# Substitutions in a small protein binder for a bacterial nucleotidyltransferase domain

The target is a bacterial polymerase beta nucleotidyltransferase domain-containing protein.

Target sequence: MVAQEIRDIVSRFVEVVASRGIHIDKTMLYGSFATGTQTPDSDLDIAVISCDFGRDRYTEGKMLMQIAWRIDSRLHPVPVSIDSYMNDTWIPLIYEIREHGVEVS

Starting binder sequence: SLYEAIKKAHETVEKIIELLKKLEKADEEEEKKIANEIDKTLKEFLKEFKGNEKILKYFFKLLKKEMDKNKISPSVLAFFRQMGFFPQ

This is the structural model for those sequences.
């Protein structure tokens, strides 16, 4: 039950990320917007899952954040490798995304 | 042994906490070096204990506890959150 405004914001973000040549395997909304517990001060937590991520988390994260900042100040993107998403359920973030996340394309 | 795995987890967490504290004073060039060292440290621990779910869960619980205890600043926590280990 993610609001259309949020889906539109995420869609614009994903479009820009893809235009940089990043293959996006999945985009997962997590945190308060995924569980419907958001407040006006809540970050819009997005995991960008890609086979292109996992090589340089620092650079990947900065690139996503620079894109997000130009679209909506609430966006808080995190790069996640497809391998980690599939296999690393013991990592707290991965567990949260898989257990409570909502896929948003 | 279990004792040695737990000891290694504590040593690794201590190293990561020390690196997080250095981030508070880091310029952009130092920030990248510290981030890479944190990533390397985590990857090495994860590789050593791959498949040992109990130790890996213990490790991340300990790391969270120590970050809270050491009052890591909000800006450093935001940076560390972008590395993709914790949802908050």
């Amino acid at each position: 039950m993610v609001a259309q405004e949020i889906r539109d914001i995420v869609s614009r973000f994903v479009e820009v990320v893809a235009s940089r040549g990043i293959h996006i395997d999945k985009t997962m909304l997590y945190g308060s917007f995924a569980t419907g517990t958001q407040t006006p001060d809540s970050d819009l937590d997005i995991a960008v899952i890609s086979c292109d991520f996992g090589r340089d988390r620092y650079t990947e994260g900065k690139m996503l954040m620079q894109i997000a900042w130009r679209i909506d100040s609430r966006l808080h993107p995190v790069p996640v490798s497809i391998d980690s998403y599939m296999n690393d359920t013991w990592i707290p973030l991965i567990y949260e995304i898989r257990e409570h996340g909502v896929e948003v394309s | 042994s279990l004792y040695e795995a737990i000891k290694k987890a504590h040593e690794t967490v201590e190293k990561i906490i020390e690196l997080l504290k250095k981030l508070e004073k880091a310029d952009e060039e130092e920030e990248k070096k510290i981030a890479n060292e944190i990533d390397k440290t985590l990857k090495e621990f994860l590789k050593e204990f791959k498949g040992n779910e109990k130790i890996l869960k213990y490790f991340f619980k300990l790391l969270k506890k120590e970050m809270d205890k050491n009052k890591i600043s909000p800006s450093v926590l935001a940076f560390f959150r972008q590395m993709g280990f914790f949802p908050q």

Every structure and every binding outcome described here was computed, not measured in an experiment.

**1.** The first candidate carried arginine in place of Asp39, set against the starting design as the baseline. Introducing this substitution into the binder was predicted to lower its affinity for the target. Asp39, on the binder's second helix, had formed a salt bridge with the target's Arg57. The contacts of the new arginine could not be placed with confidence, but a likely reason is charge: two positive side chains repel where an opposite pair had attracted. The baseline kept Asp39.

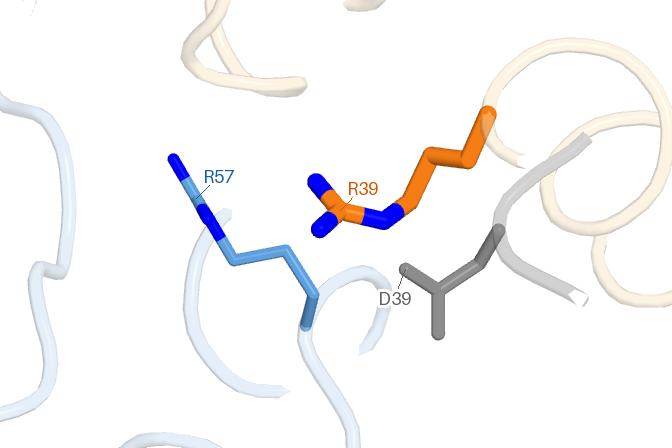
Close-up of arginine in place of Asp39, with the old side chain in gray, the new one in orange and the target's Arg57 in blue. These views use one predicted model apiece and draw its polar contacts as dashes; a bond that most other predictions lack is treated as absent in the text.

**2.** The next candidate combined arginine in place of Glu31 with tryptophan in place of Phe86. Carrying both, the binder was expected to attach to the target less firmly. Glu31, on helix 2, had hydrogen-bonded to the target's Tyr58 and packed against it; Arg31 kept only the packing. In the loop near the binder's end, Trp86 still packed on the target's Pro92, as Phe86 had. Glu28 gained a hydrogen bond and packing with Tyr58, evidently without making up the difference. The lost hydrogen bond may have contributed, but the pair was not separated. The baseline stayed the starting design.

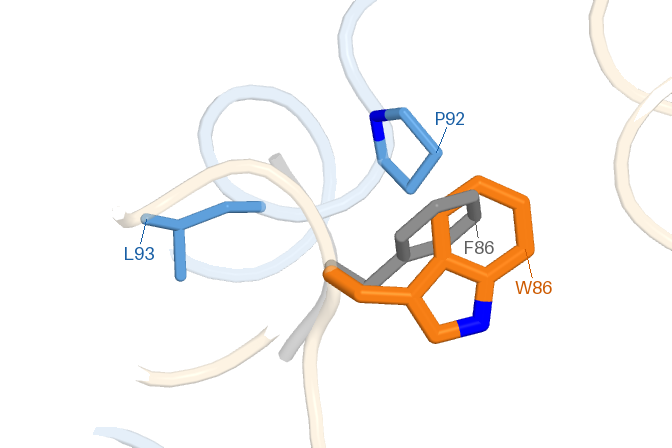
Close-up of tryptophan in place of Phe86, with the target's Pro92 and Leu93.

**3.** This candidate had phenylalanine in place of Glu28 and methionine in place of Pro87. The variant was predicted to be a weaker binder than the baseline. Glu28, on helix 2, had made a salt bridge with the target's Lys62, which an uncharged phenylalanine cannot do. Pro87, in the loop near the binder's end, had packed on the target's Tyr30, Pro92, Leu93 and Glu96. Neither new side chain could be positioned reliably, so the share of each in the loss is unknown. Both original residues stayed in the baseline.

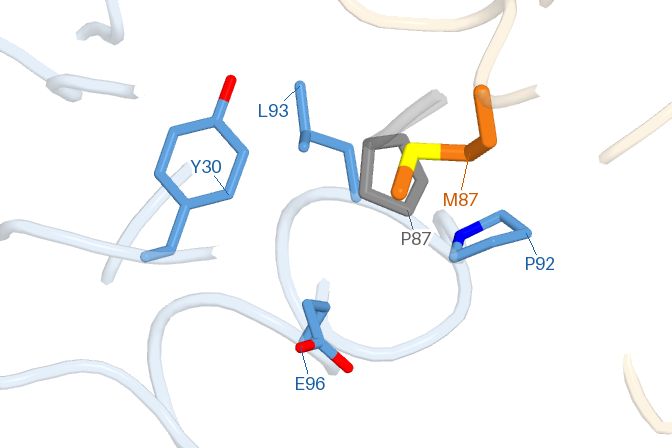
Close-up of methionine in place of Pro87, with the target's Tyr30, Pro92, Leu93 and Glu96.

**4.** Here leucine in place of Glu53 was paired with alanine in place of Pro87. In terms of binding the target, the two together presumably made the binder inferior to the baseline. Glu53, on helix 3, had packed on the target's Trp90, and Pro87 on its four neighbors; neither replacement held a lasting contact. Phe60 also lost its packing on the target's Ile91, and Phe85 its backbone-to-backbone hydrogen bond with Leu93. Lys50 newly packed on Trp90, while Lys43 came close to the target's Arg57, a pairing of like charges. Alanine's small size may explain part of the loss at position 87. The baseline was unchanged.

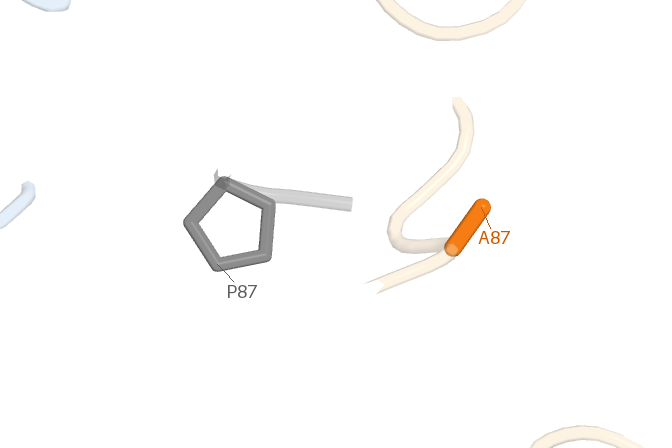
Close-up of alanine in place of Pro87, with the earlier binder laid onto the new pose and no target residue near enough to be drawn.

**5.** Leucine in place of Pro87 was tried alone. This variant, set against the baseline, was predicted to be a weaker binder of the target. Leu87 held no steady contact with the target, and the losses at Phe60 and Phe85 seen in the previous candidate appeared again. New packing by Lys50 on Trp90, Met83 on Tyr58 and Phe86 on Leu93 did not compensate. Leucine is as greasy as proline and larger, so hydrophobic character alone does not seem to be enough here. Pro87 remained in the baseline.

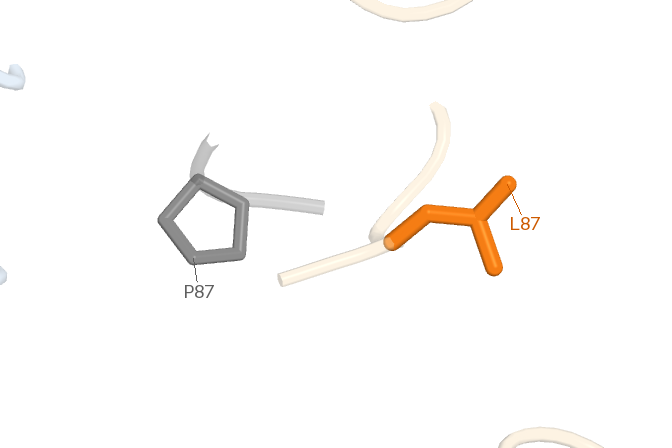
Close-up of leucine in place of Pro87, with the earlier binder laid onto the new pose and no target residue near enough to be drawn.

**6.** This candidate combined arginine in place of Lys57 with methionine in place of Gln82. Introducing the pair into the binder was predicted to raise its affinity for the target. On helix 3, Arg57 packed on the target's Trp90 just as Lys57 had. On helix 4, Gln82 had made only loose contacts; Met82 packed on the target's Tyr58, Gly61 and Met65. A plausible reason is that methionine's nonpolar chain suits these neighbors better than a polar glutamine, though the two substitutions were not tested apart. Both were carried into the new baseline.

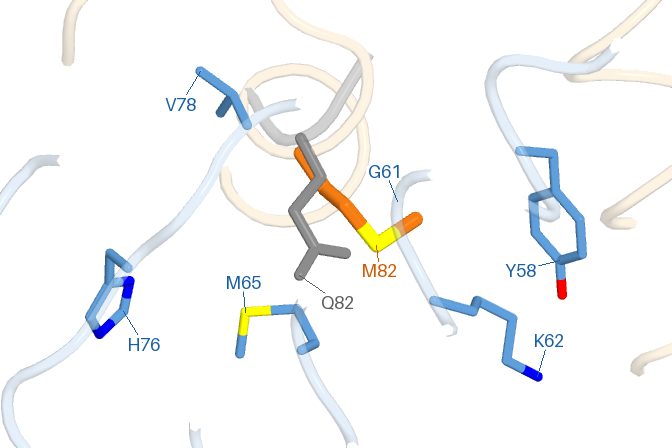
Close-up of methionine in place of Gln82, with the target's Tyr58, Gly61, Lys62, Met65, His76 and Val78.

**7.** Valine in place of Glu31 came together with methionine in place of Gly84. Carrying both, the binder was expected to attach to the target far less firmly. Glu31 had hydrogen-bonded to and packed on the target's Tyr58. Gly84, in the loop after helix 4, had lain lightly against Arg57, Val78, Ile91 and Leu93 of the target. The model gave no trustworthy position for either new side chain. Valine cannot replace the hydrogen bond through its side chain, which may account for some of the loss, but the pair hides each one's share. Neither was kept.

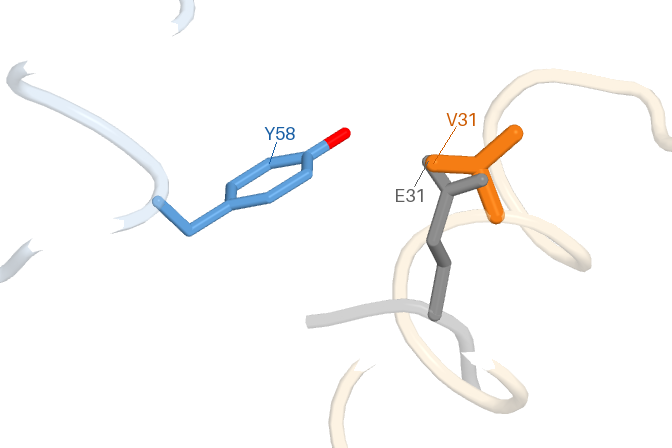
Close-up of valine in place of Glu31, with the target's Tyr58.

**8.** The next candidate had phenylalanine in place of Leu56. The variant was predicted to be no different from the baseline in binding. Leu56, on helix 3, packed on the target's Trp90, and Phe56 did the same. Both side chains are hydrophobic, so either could plausibly serve against this large aromatic residue. The baseline kept Leu56.

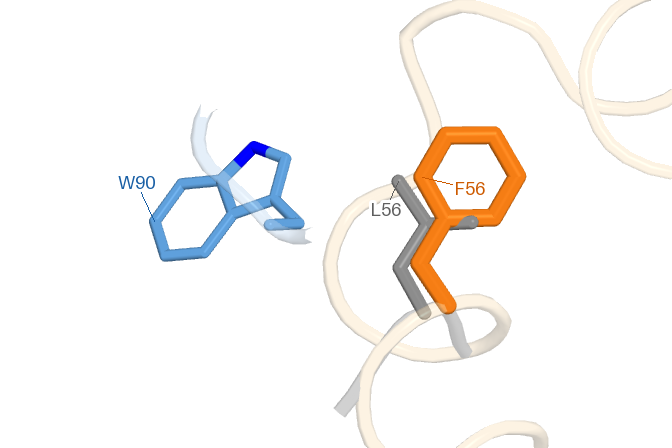
Close-up of phenylalanine in place of Leu56, with the target's Trp90.

**9.** Position 39 was revisited with tyrosine in place of Asp39. In terms of binding the target, this presumably made the binder inferior to the baseline. Tyr39 packed on the target's Arg57 but, being uncharged, could not keep the salt bridge, the likeliest reason for the loss. Elsewhere, Glu53 lost its packing on Trp90, Phe60 on Ile91 and Phe85 on Arg57, while Lys50 gained packing on Trp90. Asp39 stayed.

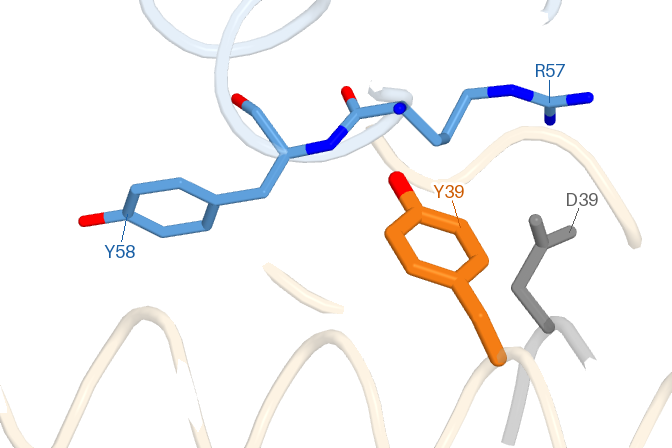
Close-up of tyrosine in place of Asp39, with the target's Arg57 and Tyr58.

**10.** This candidate carried tryptophan in place of Phe85. The variant, set against the baseline, was predicted to be a stronger binder of the target. Phe85, in the loop after helix 4, had packed on the target's Arg57 and shared a backbone-to-backbone hydrogen bond with Leu93. Trp85 preserved both and also packed on Ile91. Its larger aromatic surface probably helped it reach this extra neighbor. Trp85 joined the baseline.

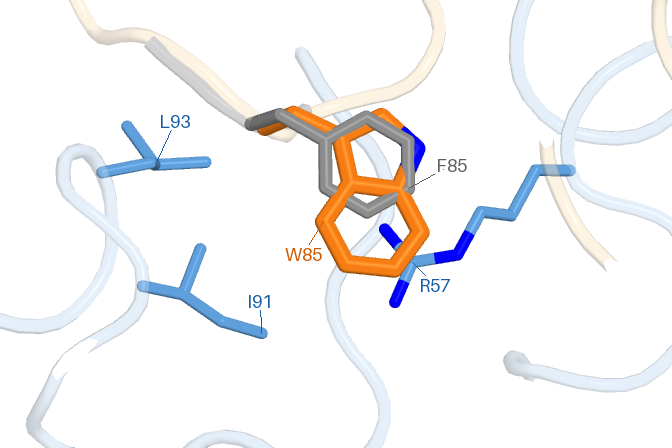
Close-up of tryptophan in place of Phe85, with the target's Arg57, Ile91 and Leu93.

**11.** Glutamine in place of Gly84 was combined with arginine in place of Gln88. Introducing the two into the binder was predicted to lower its affinity for the target severely. Taken alone, the new contacts looked attractive: Gln84 packed on the target's Val78, Val80 and Leu93 and hydrogen-bonded to the backbone of Pro79, Arg88 formed a salt bridge with Asp43, and Met83 packed on Tyr58. But Leu46 lost its packing on Ile91, and Glu53 and the binder's Arg57 lost theirs on Trp90. Perhaps the bulk added at position 84 disturbed the fit, though the pair leaves this open. The baseline did not change.

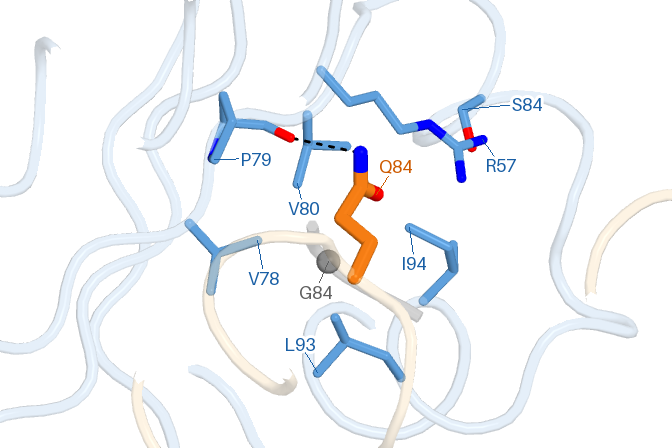
Close-up of glutamine in place of Gly84, with the target's Arg57, Val78, Pro79, Val80, Ser84, Leu93 and Ile94.

**12.** Next came isoleucine in place of Phe79. Carrying it, the binder was expected to attach to the target more firmly. Phe79, on helix 4, had packed on the target's Tyr58, and Ile79 still did. Around it, Lys32 gained a hydrogen bond to Thr59, and Met82 packed on Tyr58. The smaller side chain may have left its neighbors more room around Tyr58. Ile79 entered the baseline.

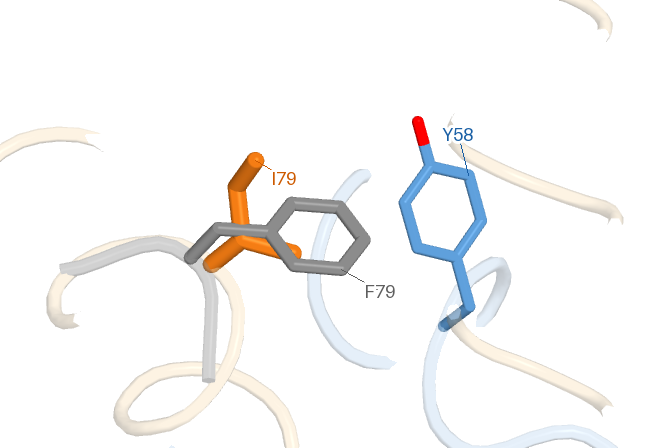
Close-up of isoleucine in place of Phe79, with the target's Tyr58.

**13.** Two tryptophans were introduced together, in place of Leu56 and Arg57 on helix 3. The variant was predicted to be a much weaker binder than the baseline. Trp56 still packed on the target's Trp90, but Trp57 held no steady contact, and the whole binder shifted. Asn36 gained hydrogen bonds to Asp56 and to the backbone of Tyr58, and Lys47 packed on Trp90. Lost were Lys32's hydrogen bond to Thr59, Asp39's packing on the target's Arg57 and Lys43's hydrogen bond to the backbone of Gly54. Two such bulky neighbors may be hard to accommodate at once. Leu56 and Arg57 stayed.

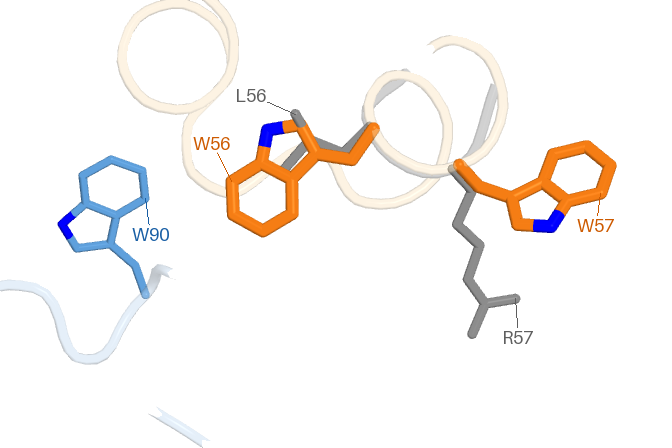
Close-up of tryptophan in place of both Leu56 and Arg57, with the earlier binder laid onto the new pose and the target's Trp90.

**14.** This candidate paired asparagine in place of Arg57 with tyrosine in place of Arg81. In terms of binding the target, the two presumably made the binder far inferior to the baseline. Asn57 no longer reached the target, plausibly because it is shorter than the arginine that had packed on Trp90. On helix 4, Arg81 had only grazed Val78; Tyr81 packed on Arg57, Val78, Ile91, Leu93 and Ile94, and its backbone hydrogen-bonded to the target's Arg57. The binder sat in a different pose, however, and these contacts do not explain the size of the loss. Both arginines were retained.

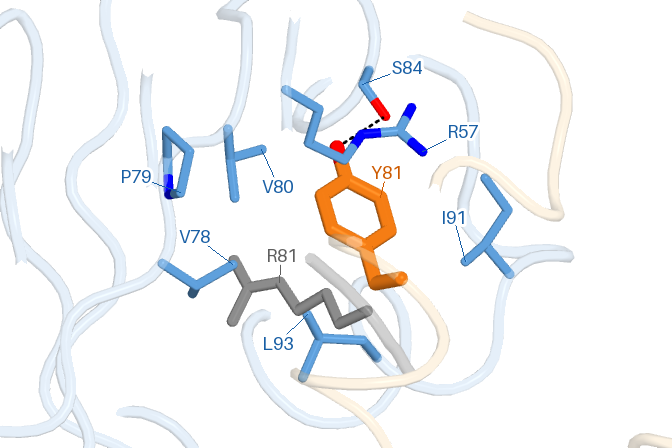
Close-up of tyrosine in place of Arg81, with the earlier binder laid onto the new pose and the target's Arg57, Val78, Pro79, Val80, Ser84, Ile91 and Leu93.

**15.** Glutamate in place of Leu46 was joined by alanine in place of Val76. This variant, set against the baseline, was predicted to be a stronger binder of the target. Leu46, on helix 2, had packed on the target's Ile91; Glu46 instead hydrogen-bonded to Trp90, despite lying near the like-charged Asp88. Position 76, on helix 4, had no steady contact before or after. The binder's Arg57 gained a hydrogen bond to Thr89, and the backbone of Gly84 one to the target's Arg57. Lys32 lost its salt bridge with Asp56 and its hydrogen bond to Thr59. Glutamate's polarity may have helped, but the pair was not separated. Both became part of the baseline.

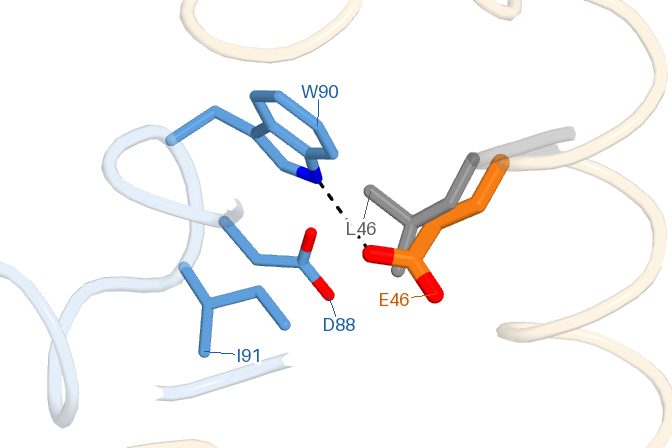
Close-up of glutamate in place of Leu46, with the target's Asp88, Trp90 and Ile91.

**16.** On helix 2, arginine in place of Lys33 was combined with valine in place of Ile34. Introducing both into the binder was predicted to keep its affinity for the target. Neither position had a steady contact with the target before or after. The replacements were also mild, one positive charge for another and one hydrophobic side chain for another, which fits the lack of change. The baseline kept Lys33 and Ile34.

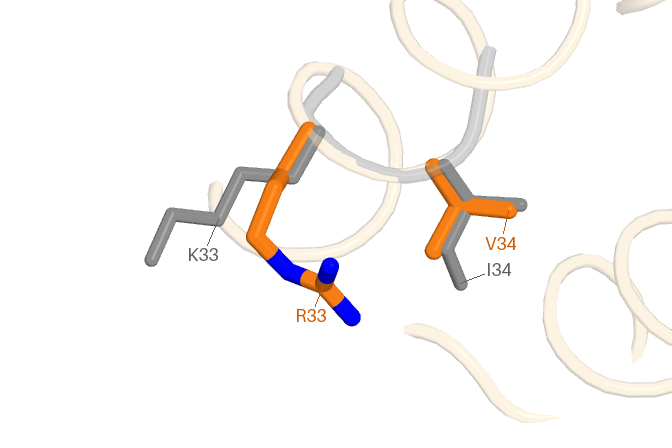
Close-up of arginine in place of Lys33 and valine in place of Ile34, with no target residue near enough to be drawn.

**17.** Serine in place of Asp27, in a loop, came with valine in place of Asp68, on helix 3. Carrying both, the binder was expected to attach to the target with equal firmness. Two negative charges were removed, yet neither position had touched the target steadily, and neither did so afterward. Their distance from the interface is the probable reason. The baseline kept both aspartates.

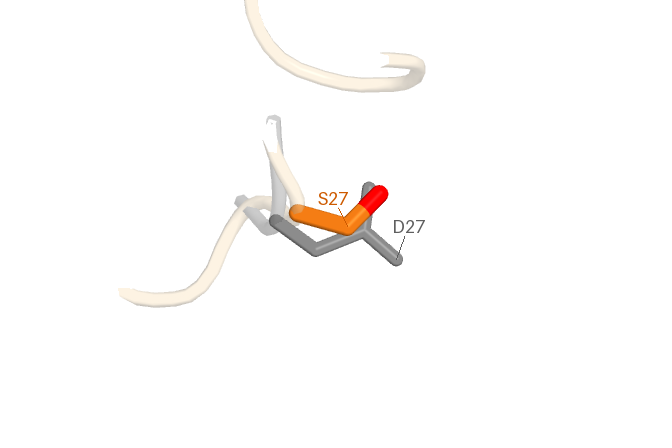
Close-up of serine in place of Asp27, with no target residue near enough to be drawn.

The overall best was therefore candidate 15, which combined Glu46, Arg57, Ala76, Ile79, Met82 and Trp85. It was predicted to bind far more strongly than the starting design.

Final binder sequence: SLYEAIKKAHETVEKIIELLKKLEKADEEEEKKIANEIDKTLKEFEKEFKGNEKILRYFFKLLKKEMDKNKISPSALAIFRMMGWFPQ

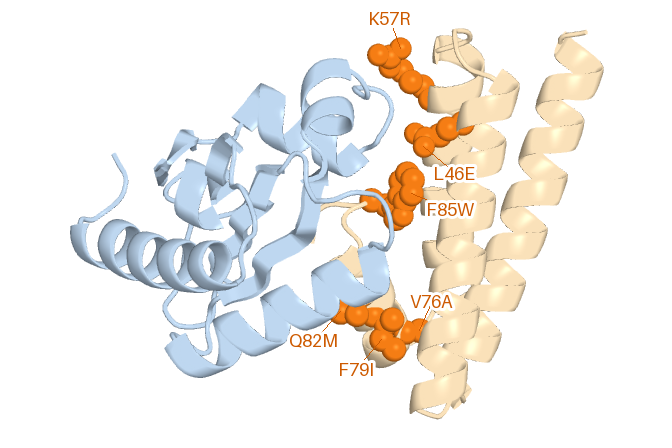
The whole final complex, with the target in pale blue, the binder in pale orange and the side chains that differ from the start as orange spheres.

What does this target want from a binder? Around its Trp90, the predictions favor a hydrophobic residue at position 56, where leucine and phenylalanine did equally well, alongside Phe60 and Glu53. Position 57 seems to suit a long, positively charged side chain; tryptophan and asparagine fared badly there, though always with a partner substitution. Glu46 may add a polar contact to Trp90, but its benefit was never separated from that of Ala76.

Around Tyr58, the predictions favor Ile79 over phenylalanine and, less certainly, Met82 over glutamine. Glu31 offers both a hydrogen bond and packing; its two replacements accompanied losses, each in a pair.

The target's Arg57 calls for a negative charge at position 39, since both arginine and tyrosine did worse there alone. Nearby, a broad aromatic side chain at position 85 is favored, tryptophan above phenylalanine.

Pro87 is best left alone: leucine failed by itself, and methionine and alanine failed in pairs. Larger side chains in place of Gly84 are also worth avoiding, with the caution that both came with another substitution. Finally, a longer list of contacts did not guarantee a better prediction: new ones counted for little when the established packing on Trp90 was lost or the binder moved.